The target was an RNase NYN domain-containing protein, or possibly a single domain of it. The binding site combined a largely hydrophobic stretch of strands and loops with a helix near the C-terminus, and had polar and charged side chains around its edges. The starting binder was a three-helix miniprotein of 67 residues. All structures and binding outcomes described here were computed, and none was measured.

Target sequence: MVKKMCLETVFKEVPHLGECFIYIDGSNIAYSRHNKLKKPRLSDILLVFDYLIKTLEIKKENIRCICDPSLKYYIDKPIEYNVLIEERIIIEAPKVADEFILSFALKHEFCFIVSNDRFRQYINQLPSKQWLEERRISFLLIDNQVCLSPNINYEKDFCLSRMQESSELTTLDILNRINKTEGKLELY

Starting binder sequence: MTREEAIIVIALIFLTYDNVVKHFPTKEERKETLKLVENFEKQFPEDLRKEFKGLVKEFKKELRKHL

Here is the predicted structure of the unmutated complex.
Amino acid sequence: MVKKMCLETVFKEVPHLGECFIYIDGSNIAYSRHNKLKKPRLSDILLVFDYLIKTLEIKKENIRCICDPSLKYYIDKPIEYNVLIEERIIIEAPKVADEFILSFALKHEFCFIVSNDRFRQYINQLPSKQWLEERRISFLLIDNQVCLSPNINYEKDFCLSRMQESSELTTLDILNRINKTEGKLELY
Amino acid sequence: MTREEAIIVIALIFLTYDNVVKHFPTKEERKETLKLVENFEKQFPEDLRKEFKGLVKEFKKELRKHL
Repeated sequence: MVKKMCLETVFKEVPHLGECFIYIDGSNIAYSRHNKLKKPRLSDILLVFDYLIKTLEIKKENIRCICDPSLKYYIDKPIEYNVLIEERIIIEAPKVADEFILSFALKHEFCFIVSNDRFRQYINQLPSKQWLEERRISFLLIDNQVCLSPNINYEKDFCLSRMQESSELTTLDILNRINKTEGKLELY
Repeated sequence: MTREEAIIVIALIFLTYDNVVKHFPTKEERKETLKLVENFEKQFPEDLRKEFKGLVKEFKKELRKHL
């Protein structure tokens, strides 16, 4: 019970994205679990896409998945990948995905970029480093789970939620419960 | 430690490492968290420990900065 509840709670704690426009850096995700022995993975792109739509209930029309034009030559499932491009589910950038994503994000008041890339080479072309930090959502993939890191606006909403009621477990509370479960002191 | 518990710990580290002062407001909490994470790290399944070694290292570094 505690394990199942904690997993679902942790991965559902990135709320309120459904009201925003989301740019997915598809190439960054595809390469995120890549190593020298494995190709970039289409299933990881789809995992993030499905998480946004099915778990966070973001409208599909508010999501744009953008990939480098070179990805089709390296991705592990190129036939399936090409179908997604033909269906306009994945958009190939004309030259470089990073520039294409940032050009769209600069035009949108309420948008986020899902990527672990910090876009360091583009910082001088942006309004500020803080502008990017406010819009970039980093991600973690573990097995078949997706976890998104919040931005500054999400942190405001999170802080307000904590000020209302203290019935929710803190991160330290969860860590302590896991520690005690290993010792079998508080197993439900 | 179960694999599911390790995944929860790693996810919580990921969600909190960029602002440990916010998520662990007191020095006592940051000390306790560091101690817990050092203990959990030893118990991670080997594949997860290797894969997320960098993330855990960064989290511990941020905690130590604010002890």

In the starting model, binder helix 1 set F14 against the target's strand region, at S138 to L140 and C147 to S149, while I8, V9 and L12 met the target helix running from T171 to I178 and beyond. Binder helix 2 lay along that same helix, and helix 3 reached target L140 and I142. This binder was the first working design, and each step was made on the working design of the time and compared with it.

In step 1, F14→Q + L36→I + L55→M, applied to this binder, yielded a far looser binder in the prediction. Binder F14 had covered the strand region, L36 had rested on target L175 and N179, and L55 had grazed target L140. The variant could not be placed reliably. Trading an aromatic ring for a polar amide was a plausible cause, though not an isolated one.

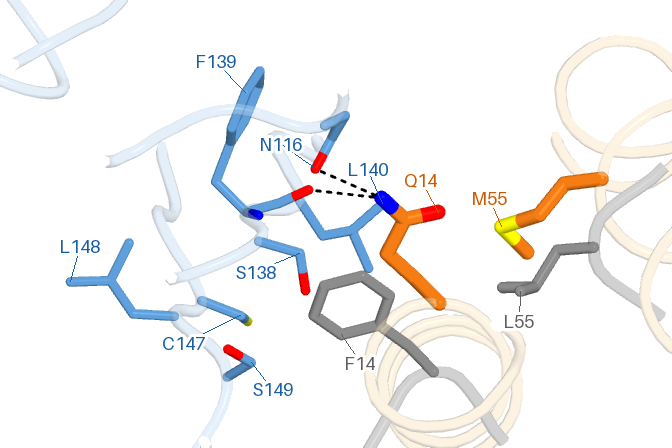
F14→Q and L55→M, with old side chains in gray, new ones in orange, and target residues including F139, L140 and C147 in blue. Each close-up shows one of several predicted models, with close polar atoms joined by dashes; the text counts only contacts that most of the models share.

Where I8→Q + L12→F + E51→D was made, in step 2, predicted affinity slipped. Binder I8 had packed against target C6, L7 and I178, whereas glutamine only brushed M163 and I178. Binder F12 kept target I174 and L175 but lost V10 and T171, and D51 lost an already faint contact. The pose shifted, perhaps because this hydrophobic face took poorly to added polarity or bulk.

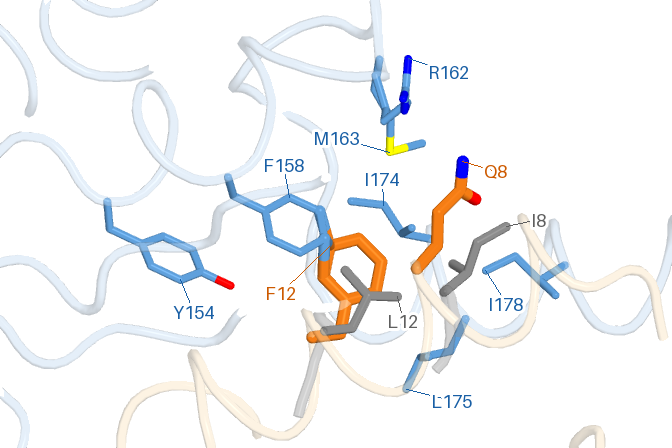
L12→F and I8→Q near target M163, I174, L175 and I178.

Benchmarked against the working design, the E5→Q variant of step 3 ranked about equally for predicted binding. The amide stayed on target I178, removed a negative charge close to target E182 and formed a hydrogen bond to T181. Meanwhile binder I7 and I8 lost target F11 and L7, respectively. With no net gain, the change was not kept.

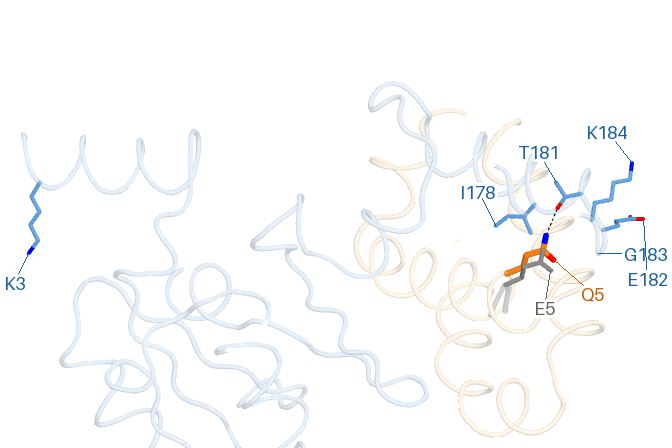
E5→Q beside target I178, T181 and E182.

In step 4, R3→K pushed predicted binding downward. Lysine preserved the salt bridge to target D143, but the pose moved, gaining contacts with target M163, L160 and I142 and losing those with F11 and L7. The same losses had come without a penalty in step 3, so the contacts did not explain the decline.

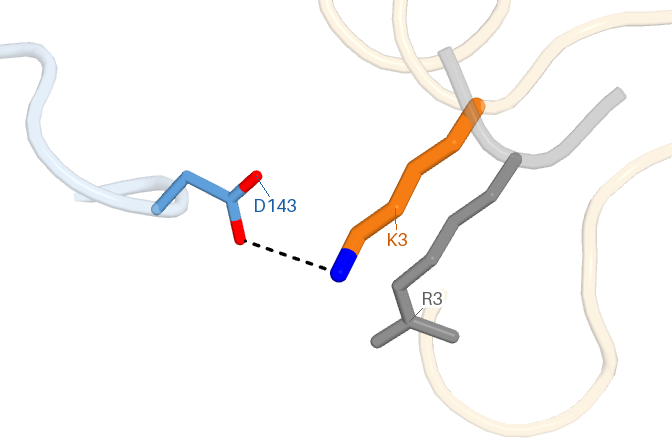
R3→K next to target D143.

After R3→P + E4→Y + I8→V in step 5, the binder was expected to bind far more loosely. No dependable pose emerged. Proline could not replace the salt bridge to target D143, tyrosine added bulk where binder E4 had met target L7, and valine shortened a side chain that had reached target C6, L7 and I178. Any of these could have contributed.

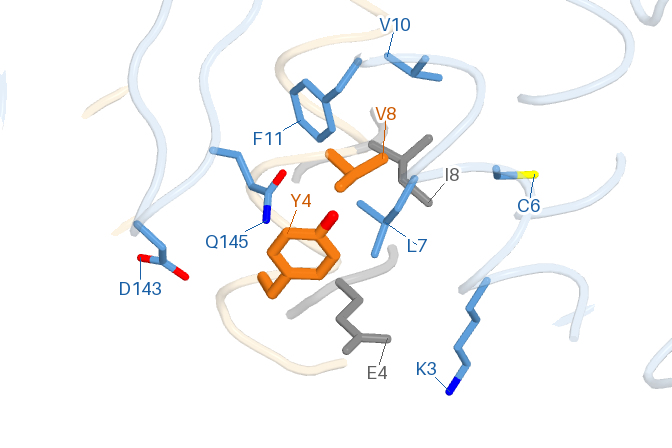
I8→V and E4→Y, laid onto the earlier design's pose, near target C6, L7, V10 and F11.

Applying I10→L in step 6 yielded a binder predicted to be roughly equivalent to the working design. Both isomers packed against target I142, suggesting that hydrophobic character mattered more here than the position of the branch. The change was not carried forward.

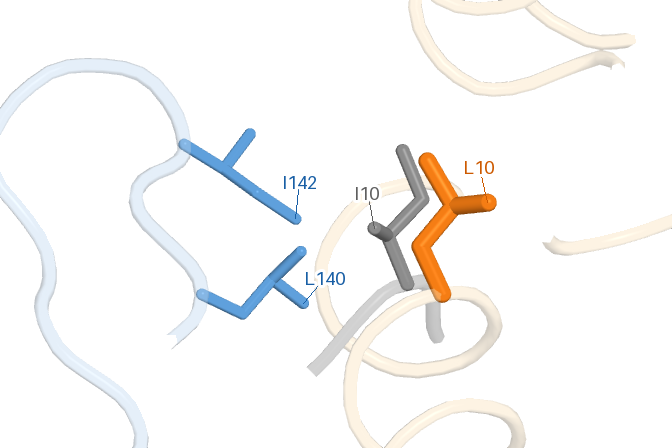
I10→L with target L140 and I142.

With E4→A + E5→R + F14→M in step 7, modelled affinity fell steeply. The contacts of binder E4 with target L7, E5 with I178 and F14 with the strands gave way to an uncertain placement. Arginine might have suited nearby target E182, but flexible methionine may have been a poor substitute for a flat ring. The effects could not be separated.

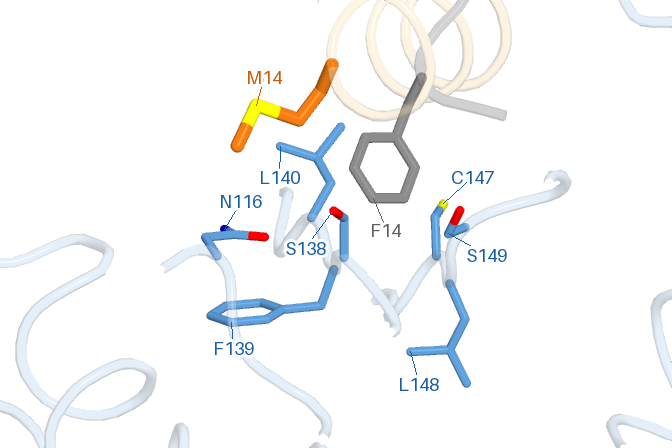
F14→M among target S138 to L140 and C147 to S149.

Compared with the working design, the D18→E + N39→E + F52→H variant of step 8 ranked higher for predicted binding. Binder D18 had lacked a consistent partner, but glutamate, one methylene longer, formed salt bridges with target R118 and R136. Binder E39 gave up a hydrogen bond to target N179, and H52 only skimmed L140 to I142, where phenylalanine had packed. The pose shifted, and binder E5 gained a hydrogen bond to target T181. The salt bridges were the most obvious addition, although no variant tested them alone. All three changes entered the working design.

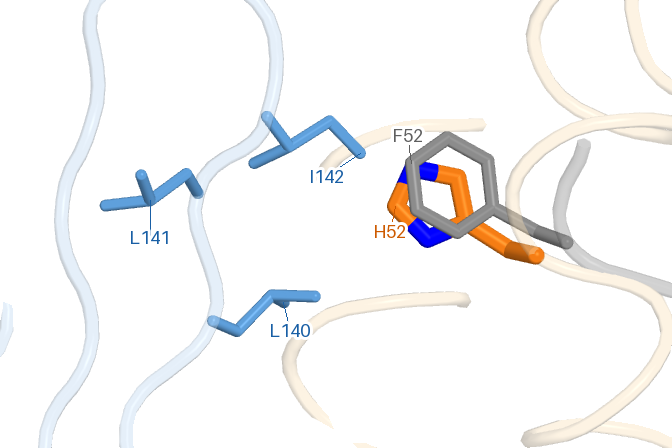
F52→H beside target L140, L141 and I142.

In step 9, E5→D + L15→N + E32→Q moved computed binding downward. The shorter binder D5 retained target I178 but lost hydrogen bonds to T181 and the L185 backbone. Binder L15 had been lying against target S149, Y154 and L160, whereas asparagine made only glancing contact. Binder Q32 behaved as glutamate had, which pointed to reduced reach at position 5 or weaker hydrophobic packing at 15.

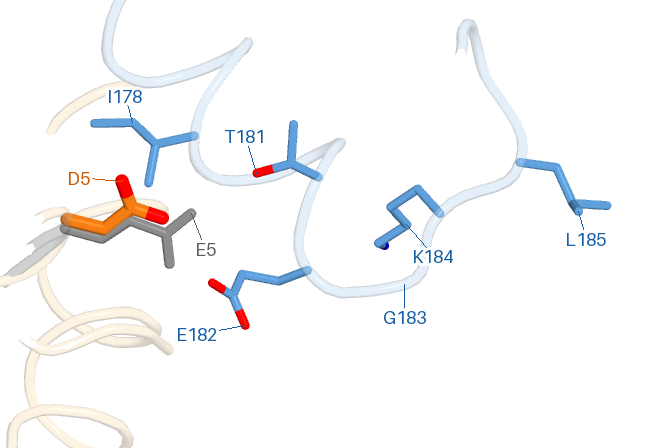
E5→D near target I178, T181 and L185.

After F14→H in step 10, the binder was predicted to hold more loosely. Histidine hydrogen-bonded to target S138 and still lay on S138 to L140, but lost C147 to S149. As a lone change, it tied the decline to position 14. The site apparently preferred a nonpolar ring spanning both strands to a smaller, polar ring with a hydrogen bond.

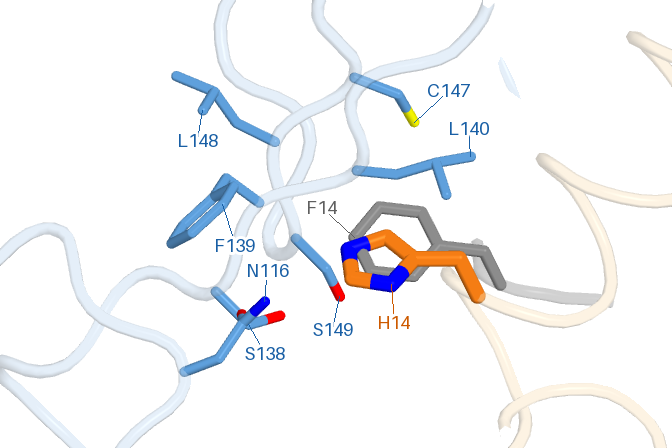
F14→H with target S138 to L140 and C147 to S149.

In step 11, E5→F + F14→L + K22→G yielded a much weaker binder in the prediction. No trustworthy pose was found. Phenylalanine lacked the polar group of binder E5, which had bonded to target T181, leucine offered the strands no ring, and glycine removed a side chain that had touched target K3. Their shares of the loss remained unknown.

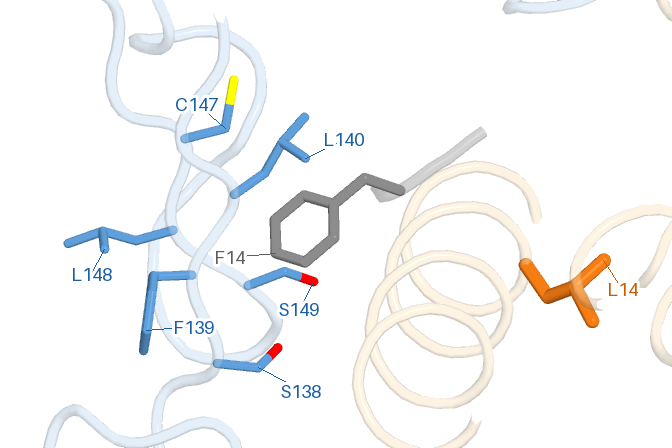
F14→L, laid onto the earlier design's pose, among target F139, L140, C147 and L148.

Where A11→K was made, in step 12, predicted affinity climbed. Binder A11 had scarcely reached target L140 and C147. Lysine packed against C147 and hydrogen-bonded to target Q145, so its long hydrocarbon stem probably filled unused space while its amine found a polar partner. This change joined the working design.

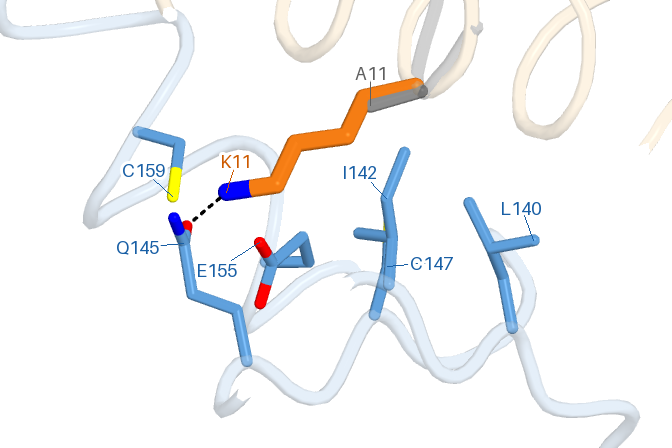
A11→K near target L140, Q145 and C147.

Set against the new working design, the F40→I variant of step 13 ranked about level for computed binding. Isoleucine held target L175 and N179 but lost I178. Elsewhere, binder M1 picked up I178, and binder E5 and E39 gained hydrogen bonds, which may have compensated. F40 was retained.

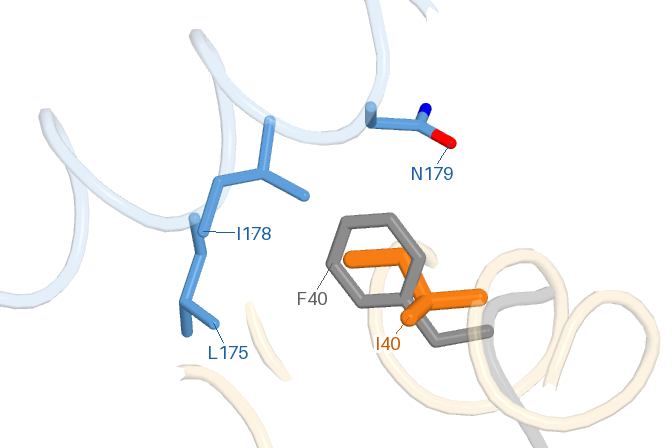
F40→I against target L175, I178 and N179.

In step 14, F24→H basically left predicted binding where it was. Histidine kept target T171 but let go of L172, and binder I8, V9 and L12 also shed some packing. This loop position appeared to tolerate a polar ring better than position 14 had. The change was not kept.

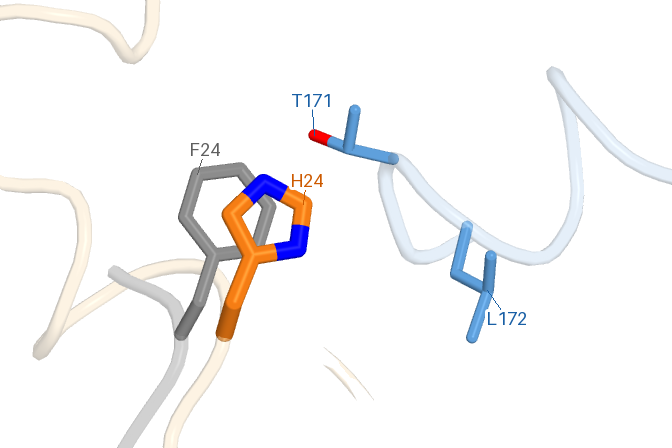
F24→H beside target T171 and L172.

After F14→W + Q43→M + L48→R in step 15, the binder was expected to bind much more loosely. Tryptophan met the same target residues as phenylalanine and added a hydrogen bond to the F139 backbone. Binder R48 traded packing on target I142 for a salt bridge to D143, and position 43 still had no stable partner. Binder E5, L12 and L15 lost target I178, L160 and C147, respectively. The larger ring may have displaced its neighbours, or uncovering I142 may have been costly. Either way, the new polar bonds did not make up the difference.

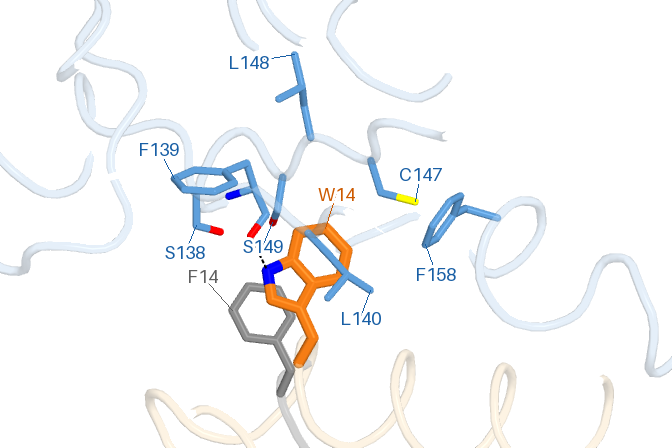
F14→W among target F139, L140, C147 and F158.

Applied in step 16, I8→E + K11→R + F14→P gave a binder modelled as far looser. The complex had no reliable arrangement. Glutamate put a charge where binder I8 had met target M163 and I178, arginine altered the group bonding to target Q145, and proline removed the ring while probably straining helix 1. No single cause was established.

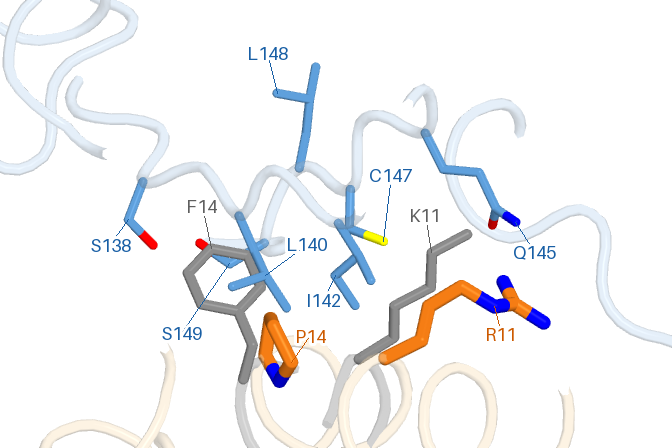
K11→R and F14→P near target L140, Q145 and C147.

With R3→K + F14→I + L15→F in step 17, predicted affinity dropped sharply. The variant could not be positioned with any certainty. R3→K, facing target D143, had already been unfavorable alone. Branched isoleucine may have covered the strands poorly, and phenylalanine may have crowded the place of binder L15 against target C147, P150 and L160.

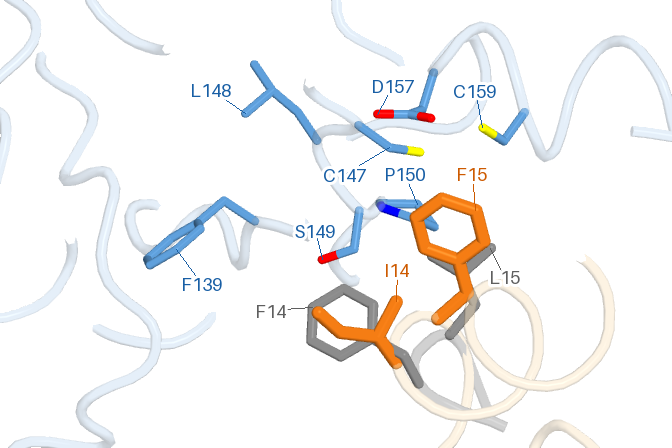
L15→F and F14→I near target F139, C147, S149 and P150.

The best design overall was the working design from step 12, carrying A11→K + D18→E + N39→E + F52→H. It ranked far above the starting binder for predicted binding, and its interface was modelled with confidence.

Final binder sequence: MTREEAIIVIKLIFLTYENVVKHFPTKEERKETLKLVEEFEKQFPEDLRKEHKGLVKEFKKELRKHL

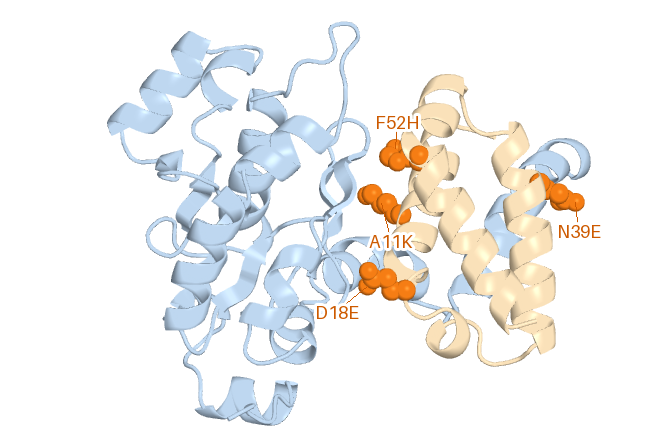
The whole final complex, with the target in pale blue, the binder in pale orange and the side chains that differ from the start as orange spheres.

Taken together, the predictions favored a hydrophobic face on binder helix 1, with phenylalanine at position 14 spanning target S138 to L140 and C147 to S149. Every variant that replaced it fared worse, although only histidine was tried alone. Aliphatic binder residues 8, 9, 12 and 15 covered target C147, L160, M163 and the helix around L175, while 7, 10 and 48 covered I142. Helix 2 supported them through E32, L36 and F40.

Around that core, the predictions favored side chains long enough to reach polar partners: arginine at binder position 3 for target D143, lysine at 11 for Q145 and, on the evidence of a combined change, glutamate at 18 for R118 and R136. Binder positions 5, 10, 24 and 40 tolerated glutamine, leucine, histidine and isoleucine, respectively. The changes to avoid, as modelled, were replacing F14 and, less certainly, putting polar residues at 8 or 15, enlarging 12 or 15, or giving up hydrophobic packing in the core for an extra hydrogen bond or salt bridge.